Scientist: What surface of the target does this binder cover?

Colleague: A mostly helical patch of a syntaxin-8-like protein from birds (Neognathae), where a tyrosine and several leucines lie among charged side chains. The binder is a nanobody. Every structure and outcome here is a computed view of the interface, and none comes from a laboratory measurement.

Scientist: The target sequence is PPLVRRLSLYDASCQIAQEIAEKIQERNRYQRNGESSAKLNVVIRSSLQNLREKIDQLKDLLLRAVSTHQVTQLEGDRRQNLVDDLLTRQKQLQASYKNEGPEPDMI

The starting nanobody is QVQLVESGGGLVQAGGSLRLSCAASGIPISRWDMAWYRQDPGKQRALVARIKPLGSLDYDDSVKGRFTISRDNAKNTVHLQMNSLKPEDTAVYYCNADRPLAGENYWGQGTQVTVSS

I number each chain sequentially, without an antibody numbering scheme. Each round is compared with the parent sequence, meaning the best design so far. First is E104L, in the binder's CDR3, where the glutamate forms a salt bridge with the target's R5. Gain, loss or no change?

Colleague: A large predicted loss. The variant has no reliable placement on the target, so there are no new contacts to read. Leucine cannot pair with arginine's charge, which may be the cost.

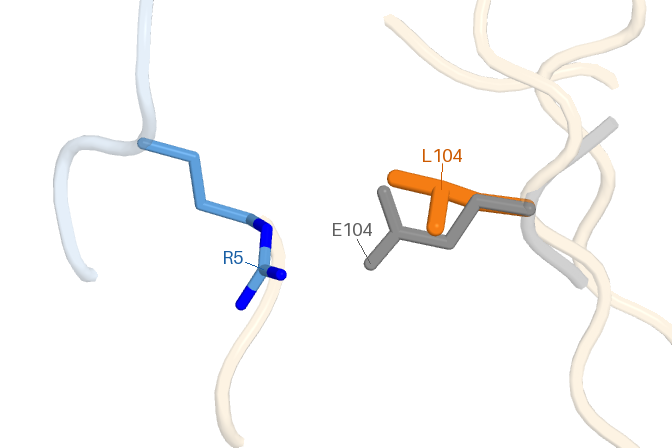
E104L is laid onto the parent's pose near the target's R5, with the old side chain gray, the new one orange and target residues blue. Throughout, dashed lines are the polar contacts of just the one model drawn; the description keeps to bonds found in a majority of the models.

Scientist: The binder's K52, in CDR2, hydrogen-bonds to the target's N81 and rests against L82. Is K52N a gain-of-affinity substitution?

Colleague: No, predicted affinity falls sharply, and the binding arrangement becomes uncertain. Asparagine can hydrogen-bond, but it is shorter and uncharged, so reach or positive charge may matter here.

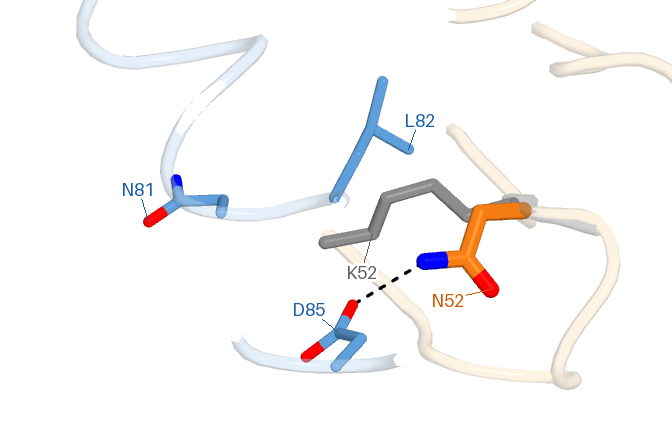
K52N is shown with the target's N81, L82 and D85.

Scientist: The binder's L101, in CDR3, nestles against the target's Y10, L58, R79 and L82. Is L101V likely to reinforce the interaction?

Colleague: No, it is predicted to undermine it badly, leaving no trustworthy complex. Valine is hydrophobic too, but a carbon shorter, and probably cannot fill the same space.

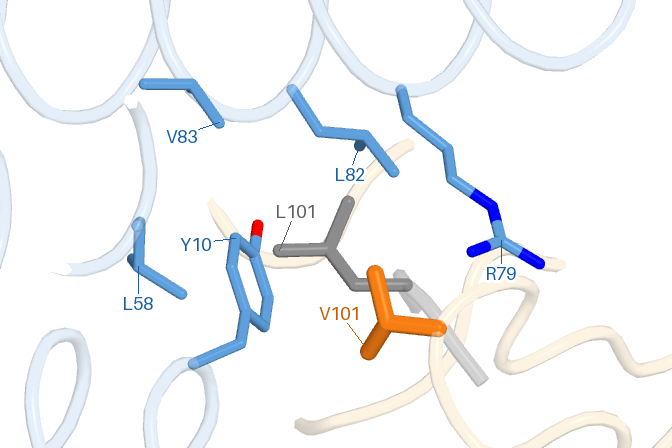
L101V is laid onto the parent's pose by the target's Y10, L58, R79 and L82.

Scientist: Next door, the binder's A102 only grazes the target's R79. Does A102L sacrifice binding strength?

Colleague: Yes, a great deal of predicted strength goes, along with any clear placement. Such a light contact explains little, though the loop may lack room for a larger side chain.

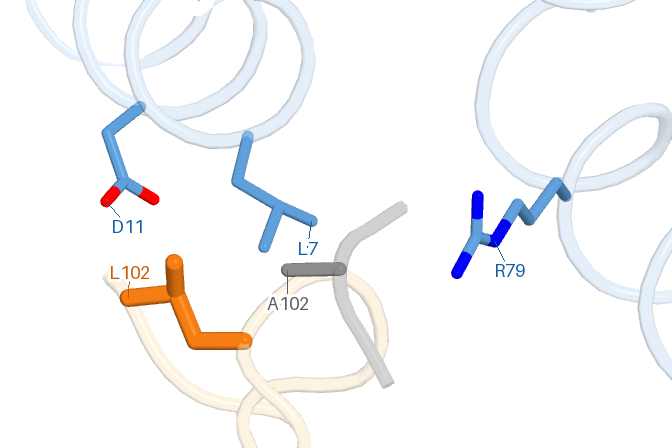
A102L is shown with the target's L7, D11 and R79.

Scientist: The binder's P28, in CDR1, just brushes the target's R5. Does P28T give the target a stronger partner than the parent sequence?

Colleague: No, a much weaker one is predicted, with no dependable fit. Proline restricts the backbone, so it may contribute by shaping the loop.

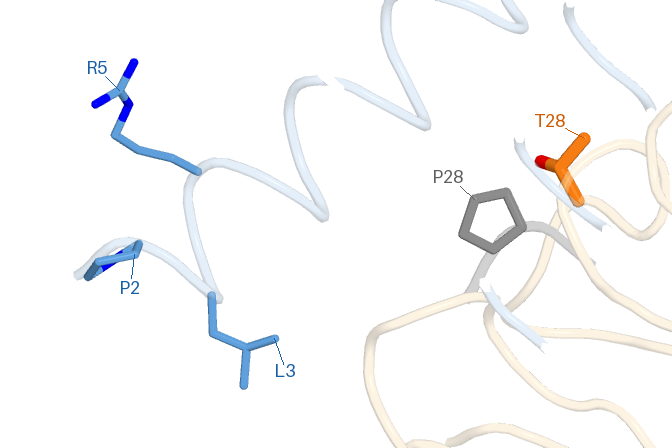
P28T is shown with the target's P2, L3 and R5.

Scientist: Back to the binder's L101, among the target's Y10, L58, R79 and L82. Gain, loss or no change from L101E?

Colleague: A heavy computed loss, and the complex is unresolved. Glutamate could in principle pair with R79, but burying a charge among the nonpolar neighbors probably costs more than that would repay.

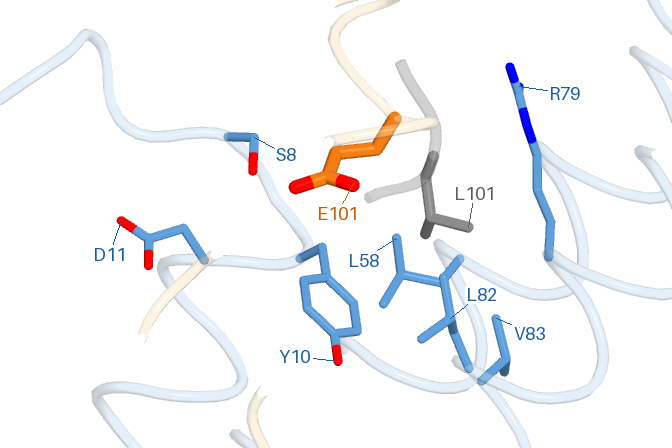
L101E is laid onto the parent's pose by the target's Y10, L58, R79 and L82.

Scientist: Does A102D, at the binder alanine that skims the target's R79, raise affinity?

Colleague: No, modelled affinity drops steeply, and no convincing arrangement emerges. Both a greasy and an acidic replacement fare poorly, which suggests that alanine's small size is what suits this spot.

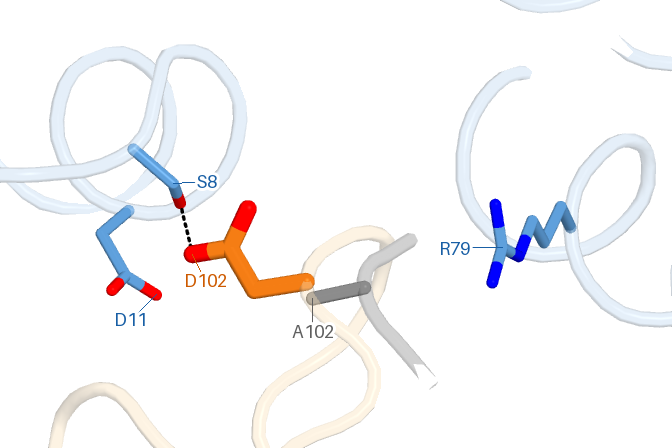
A102D is shown with the target's S8, D11 and R79.

Scientist: The binder's R31, in CDR1, lies against the target's D11 and C14 and makes a salt bridge with D11. Is R31L likely to strengthen the interaction?

Colleague: No, it is expected to weaken it severely, with the nanobody's position left in doubt. Leucine offers neither arginine's length nor its charge, and presumably suits this partly polar surface less well.

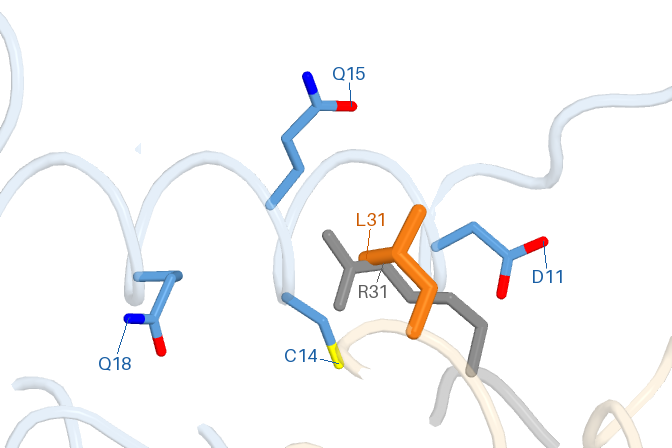
R31L is shown with the target's D11, C14, Q15 and Q18.

Scientist: The binder's P100, in CDR3, sits against the target's Y10. Does P100F cost binding strength?

Colleague: Yes, the predicted cost is large, and no credible complex remains. Aromatic rings can stack, but phenylalanine may crowd this site or relax the backbone that positions the binder's L101.

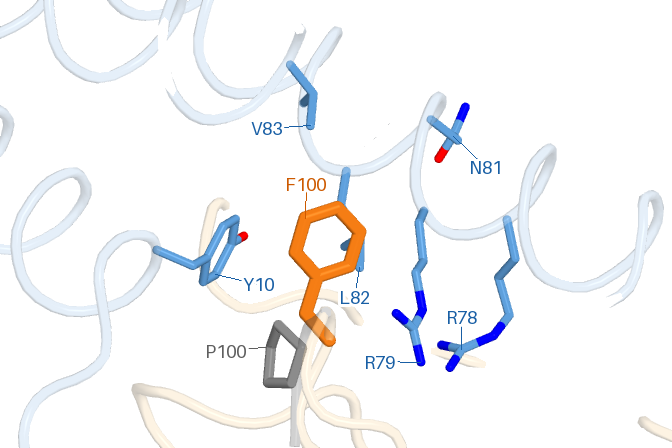
P100F is laid onto the parent's pose by the target's Y10, R78, R79 and L82.

Scientist: What about P28Y, replacing the binder proline at the fringe of the target's R5? Is that a stronger partner?

Colleague: No, a far weaker one in the prediction, without a settled position. Threonine and tyrosine differ greatly in size yet fare alike, consistent with a role for proline's rigidity.

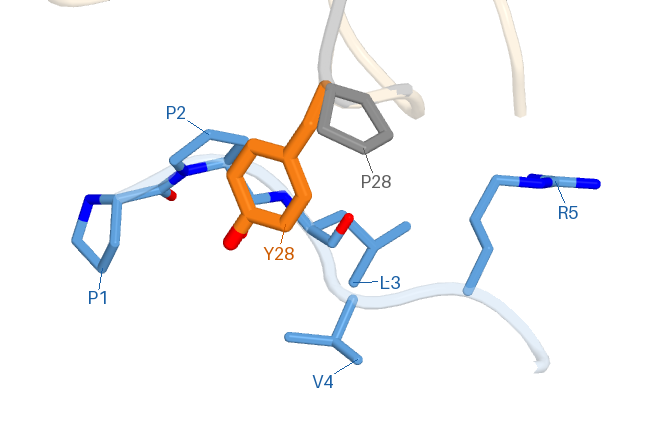
P28Y is laid onto the parent's pose by the target's P2, L3, V4 and R5.

Scientist: L101H puts a ring where the binder's leucine meets the target's Y10, L58, R79 and L82. Gain, loss or no change?

Colleague: A large loss is predicted, with no reliable fit. Histidine is flat and polar, probably a poor match for a hollow that accommodates a branched hydrocarbon.

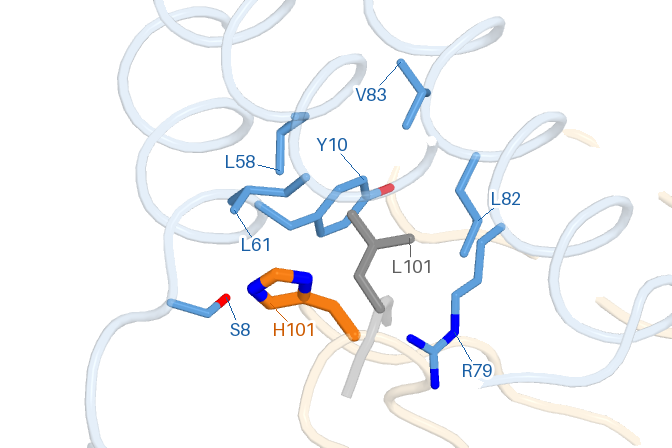
L101H is laid onto the parent's pose by the target's Y10, L58, R79 and L82.

Scientist: The binder's P53, in CDR2, also leans on the target's Y10. Does P53S improve affinity?

Colleague: No, computed affinity is greatly reduced, and the placement becomes unclear. Proline rings often stack well on tyrosine. Serine gives up both that surface and the backbone restraint, and either could matter.

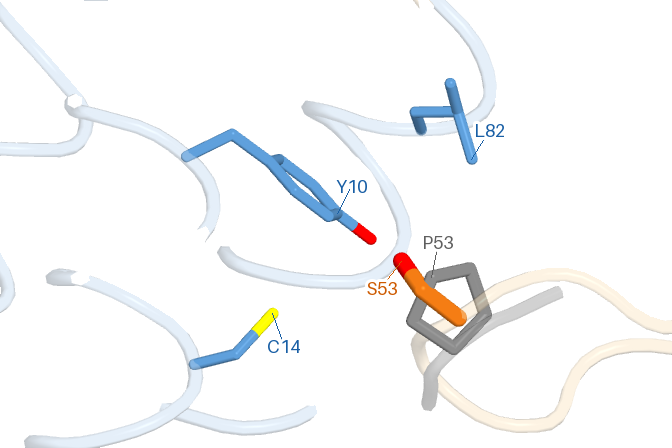
P53S is laid onto the parent's pose by the target's Y10, C14 and L82.

Scientist: Is L101R, at the binder leucine enclosed by the target's Y10, L58, R79 and L82, likely to reinforce the interaction?

Colleague: No, the prediction is much worse and offers no firm arrangement. Arginine would bring positive charge near R79. Taken with valine, glutamate and histidine, this suggests the site needs both leucine's size and its nonpolar character.

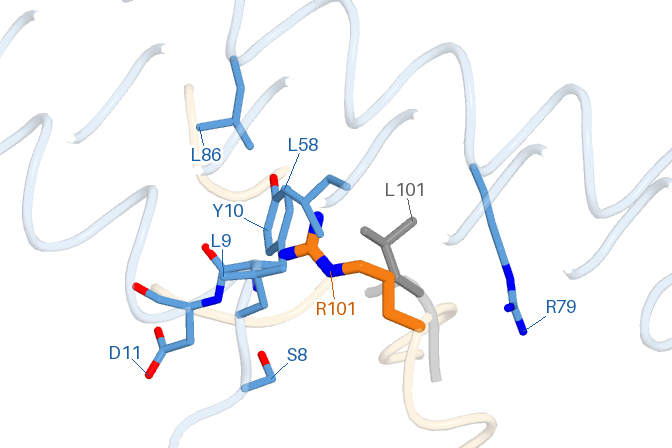
L101R is laid onto the parent's pose by the target's Y10, L58, R79 and L86.

Scientist: The binder's L54, in CDR2, touches the target's C14, D85 and L86. Does L54M sacrifice binding strength?

Colleague: No, predicted strength improves, and this becomes the parent sequence. Methionine keeps those contacts and extends to the target's R89 and I107, probably because its longer, flexible chain reaches farther while staying nonpolar. Elsewhere, the binder's R31 now touches the target's Q15, its P100 meets L82, and its R99 forms a salt bridge with D11.

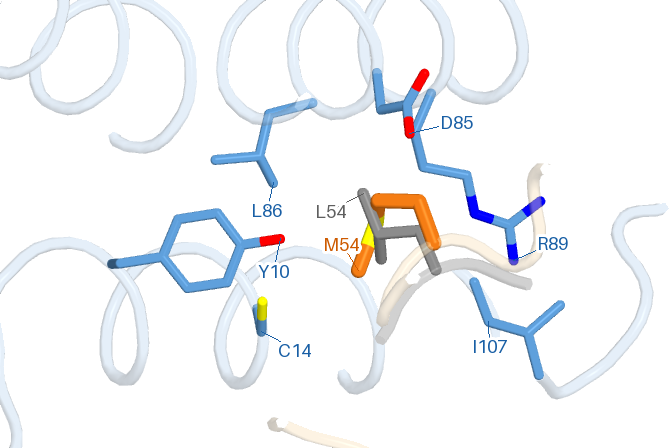
L54M is shown with the target's C14, D85, L86, R89 and I107.

Scientist: With M54 carried forward, take the binder's R99 in CDR3, now paired with the target's D11. Does R99F make a stronger partner?

Colleague: No, a much weaker one is expected, with no dependable complex. Phenylalanine removes the charge pair and adds a rigid, greasy ring by an acidic residue. Either change could be responsible.

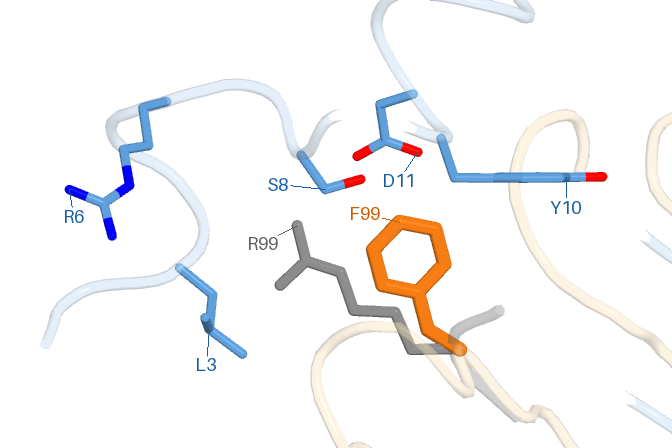
R99F is laid onto the parent's pose by the target's R6, S8, Y10 and D11.

Scientist: The binder's K52 still hydrogen-bonds to the target's N81 and contacts L82. Gain, loss or no change from K52I?

Colleague: A large modelled loss, and the fit is uncertain. Isoleucine might suit L82, but like asparagine it lacks lysine's reach and charge, so hydrophobicity alone seems insufficient.

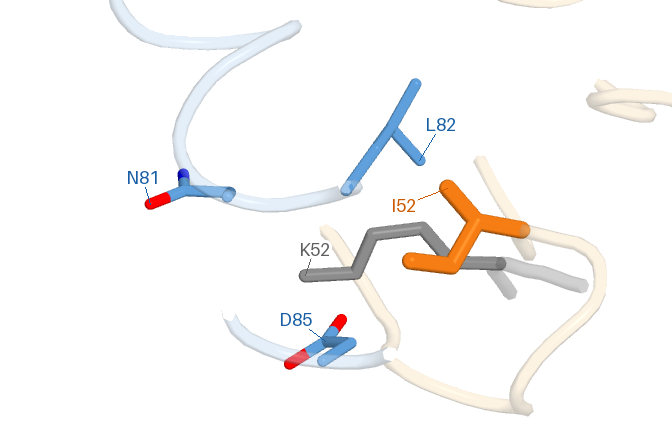
K52I is shown with the target's N81, L82 and D85.

Scientist: The binder's D98, in CDR3, packs against the target's R78 and forms a salt bridge with it, while lying near the like-charged E75. Is D98E a gain-of-affinity substitution?

Colleague: No, predicted affinity is about the same, so the parent sequence stays. Glutamate keeps the salt bridge and remains near E75, but loses the packing on R78. The binder's N73 gains a hydrogen bond to the backbone of the target's I107, while the binder's P100 loses contact with L82, and its L101 with L58. Keeping the charge pair may be what matters most.

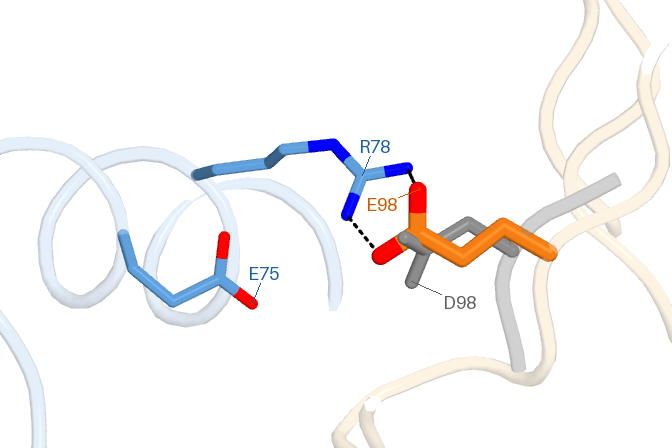
D98E is shown with the target's E75 and R78.

Scientist: Is K52R, replacing the binder lysine that bonds to the target's N81 and touches L82, likely to reinforce the interaction?

Colleague: Yes, it is predicted to, and it becomes the parent sequence. Arginine packs against N81 and L82 without the hydrogen bond. The binder's D33 loses a contact with L82, and its R99 loses the salt bridge with D11, so the contacts don't readily explain the gain. Given asparagine and isoleucine, I infer a preference for a long, positive side chain, perhaps because the target's D85 is nearby.

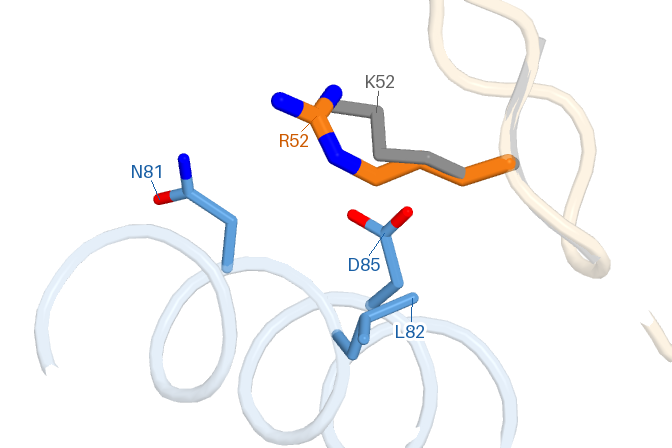
K52R is shown with the target's N81, L82 and D85.

Scientist: Which design is best overall?

Colleague: The one carrying K52R+L54M. It is predicted to be far better than the start, with moderate confidence in its interface, though whether it really binds is unknown. Its sequence is QVQLVESGGGLVQAGGSLRLSCAASGIPISRWDMAWYRQDPGKQRALVARIRPMGSLDYDDSVKGRFTISRDNAKNTVHLQMNSLKPEDTAVYYCNADRPLAGENYWGQGTQVTVSS

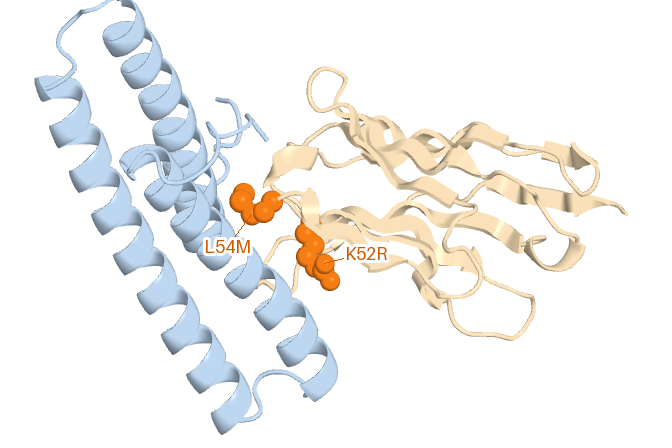
The whole final complex shows the target in pale blue, the binder in pale orange, and the K52R and L54M side chains as orange spheres.

Scientist: So what does this target want from a binder?

Colleague: The predictions favor a snug nonpolar core. The binder's L101 fits among the target's Y10, L58, R79, L82 and V83, with its P53 and P100 against Y10. A long, flexible hydrophobic residue at binder position 54 reaches from the target's C14 and L86 to R89 and I107.

Around that core, they favor arginine at binder position 52, over the target's N81 and L82, and an acid at 98, which joins the binder's D33 in pairing with the target's R78. The binder's S56 hydrogen-bonds to the target's D85, and its small A102 bonds to R79 through the backbone.

They disfavor shrinking position 101 or making it polar, enlarging 102, placing a shorter neutral residue at 52, and replacing the prolines at 28, 53 and 100. They also disfavor hydrophobic swaps for the binder's R31, R99 and E104, although those residues' salt bridges are absent from the final model, so the reason remains uncertain.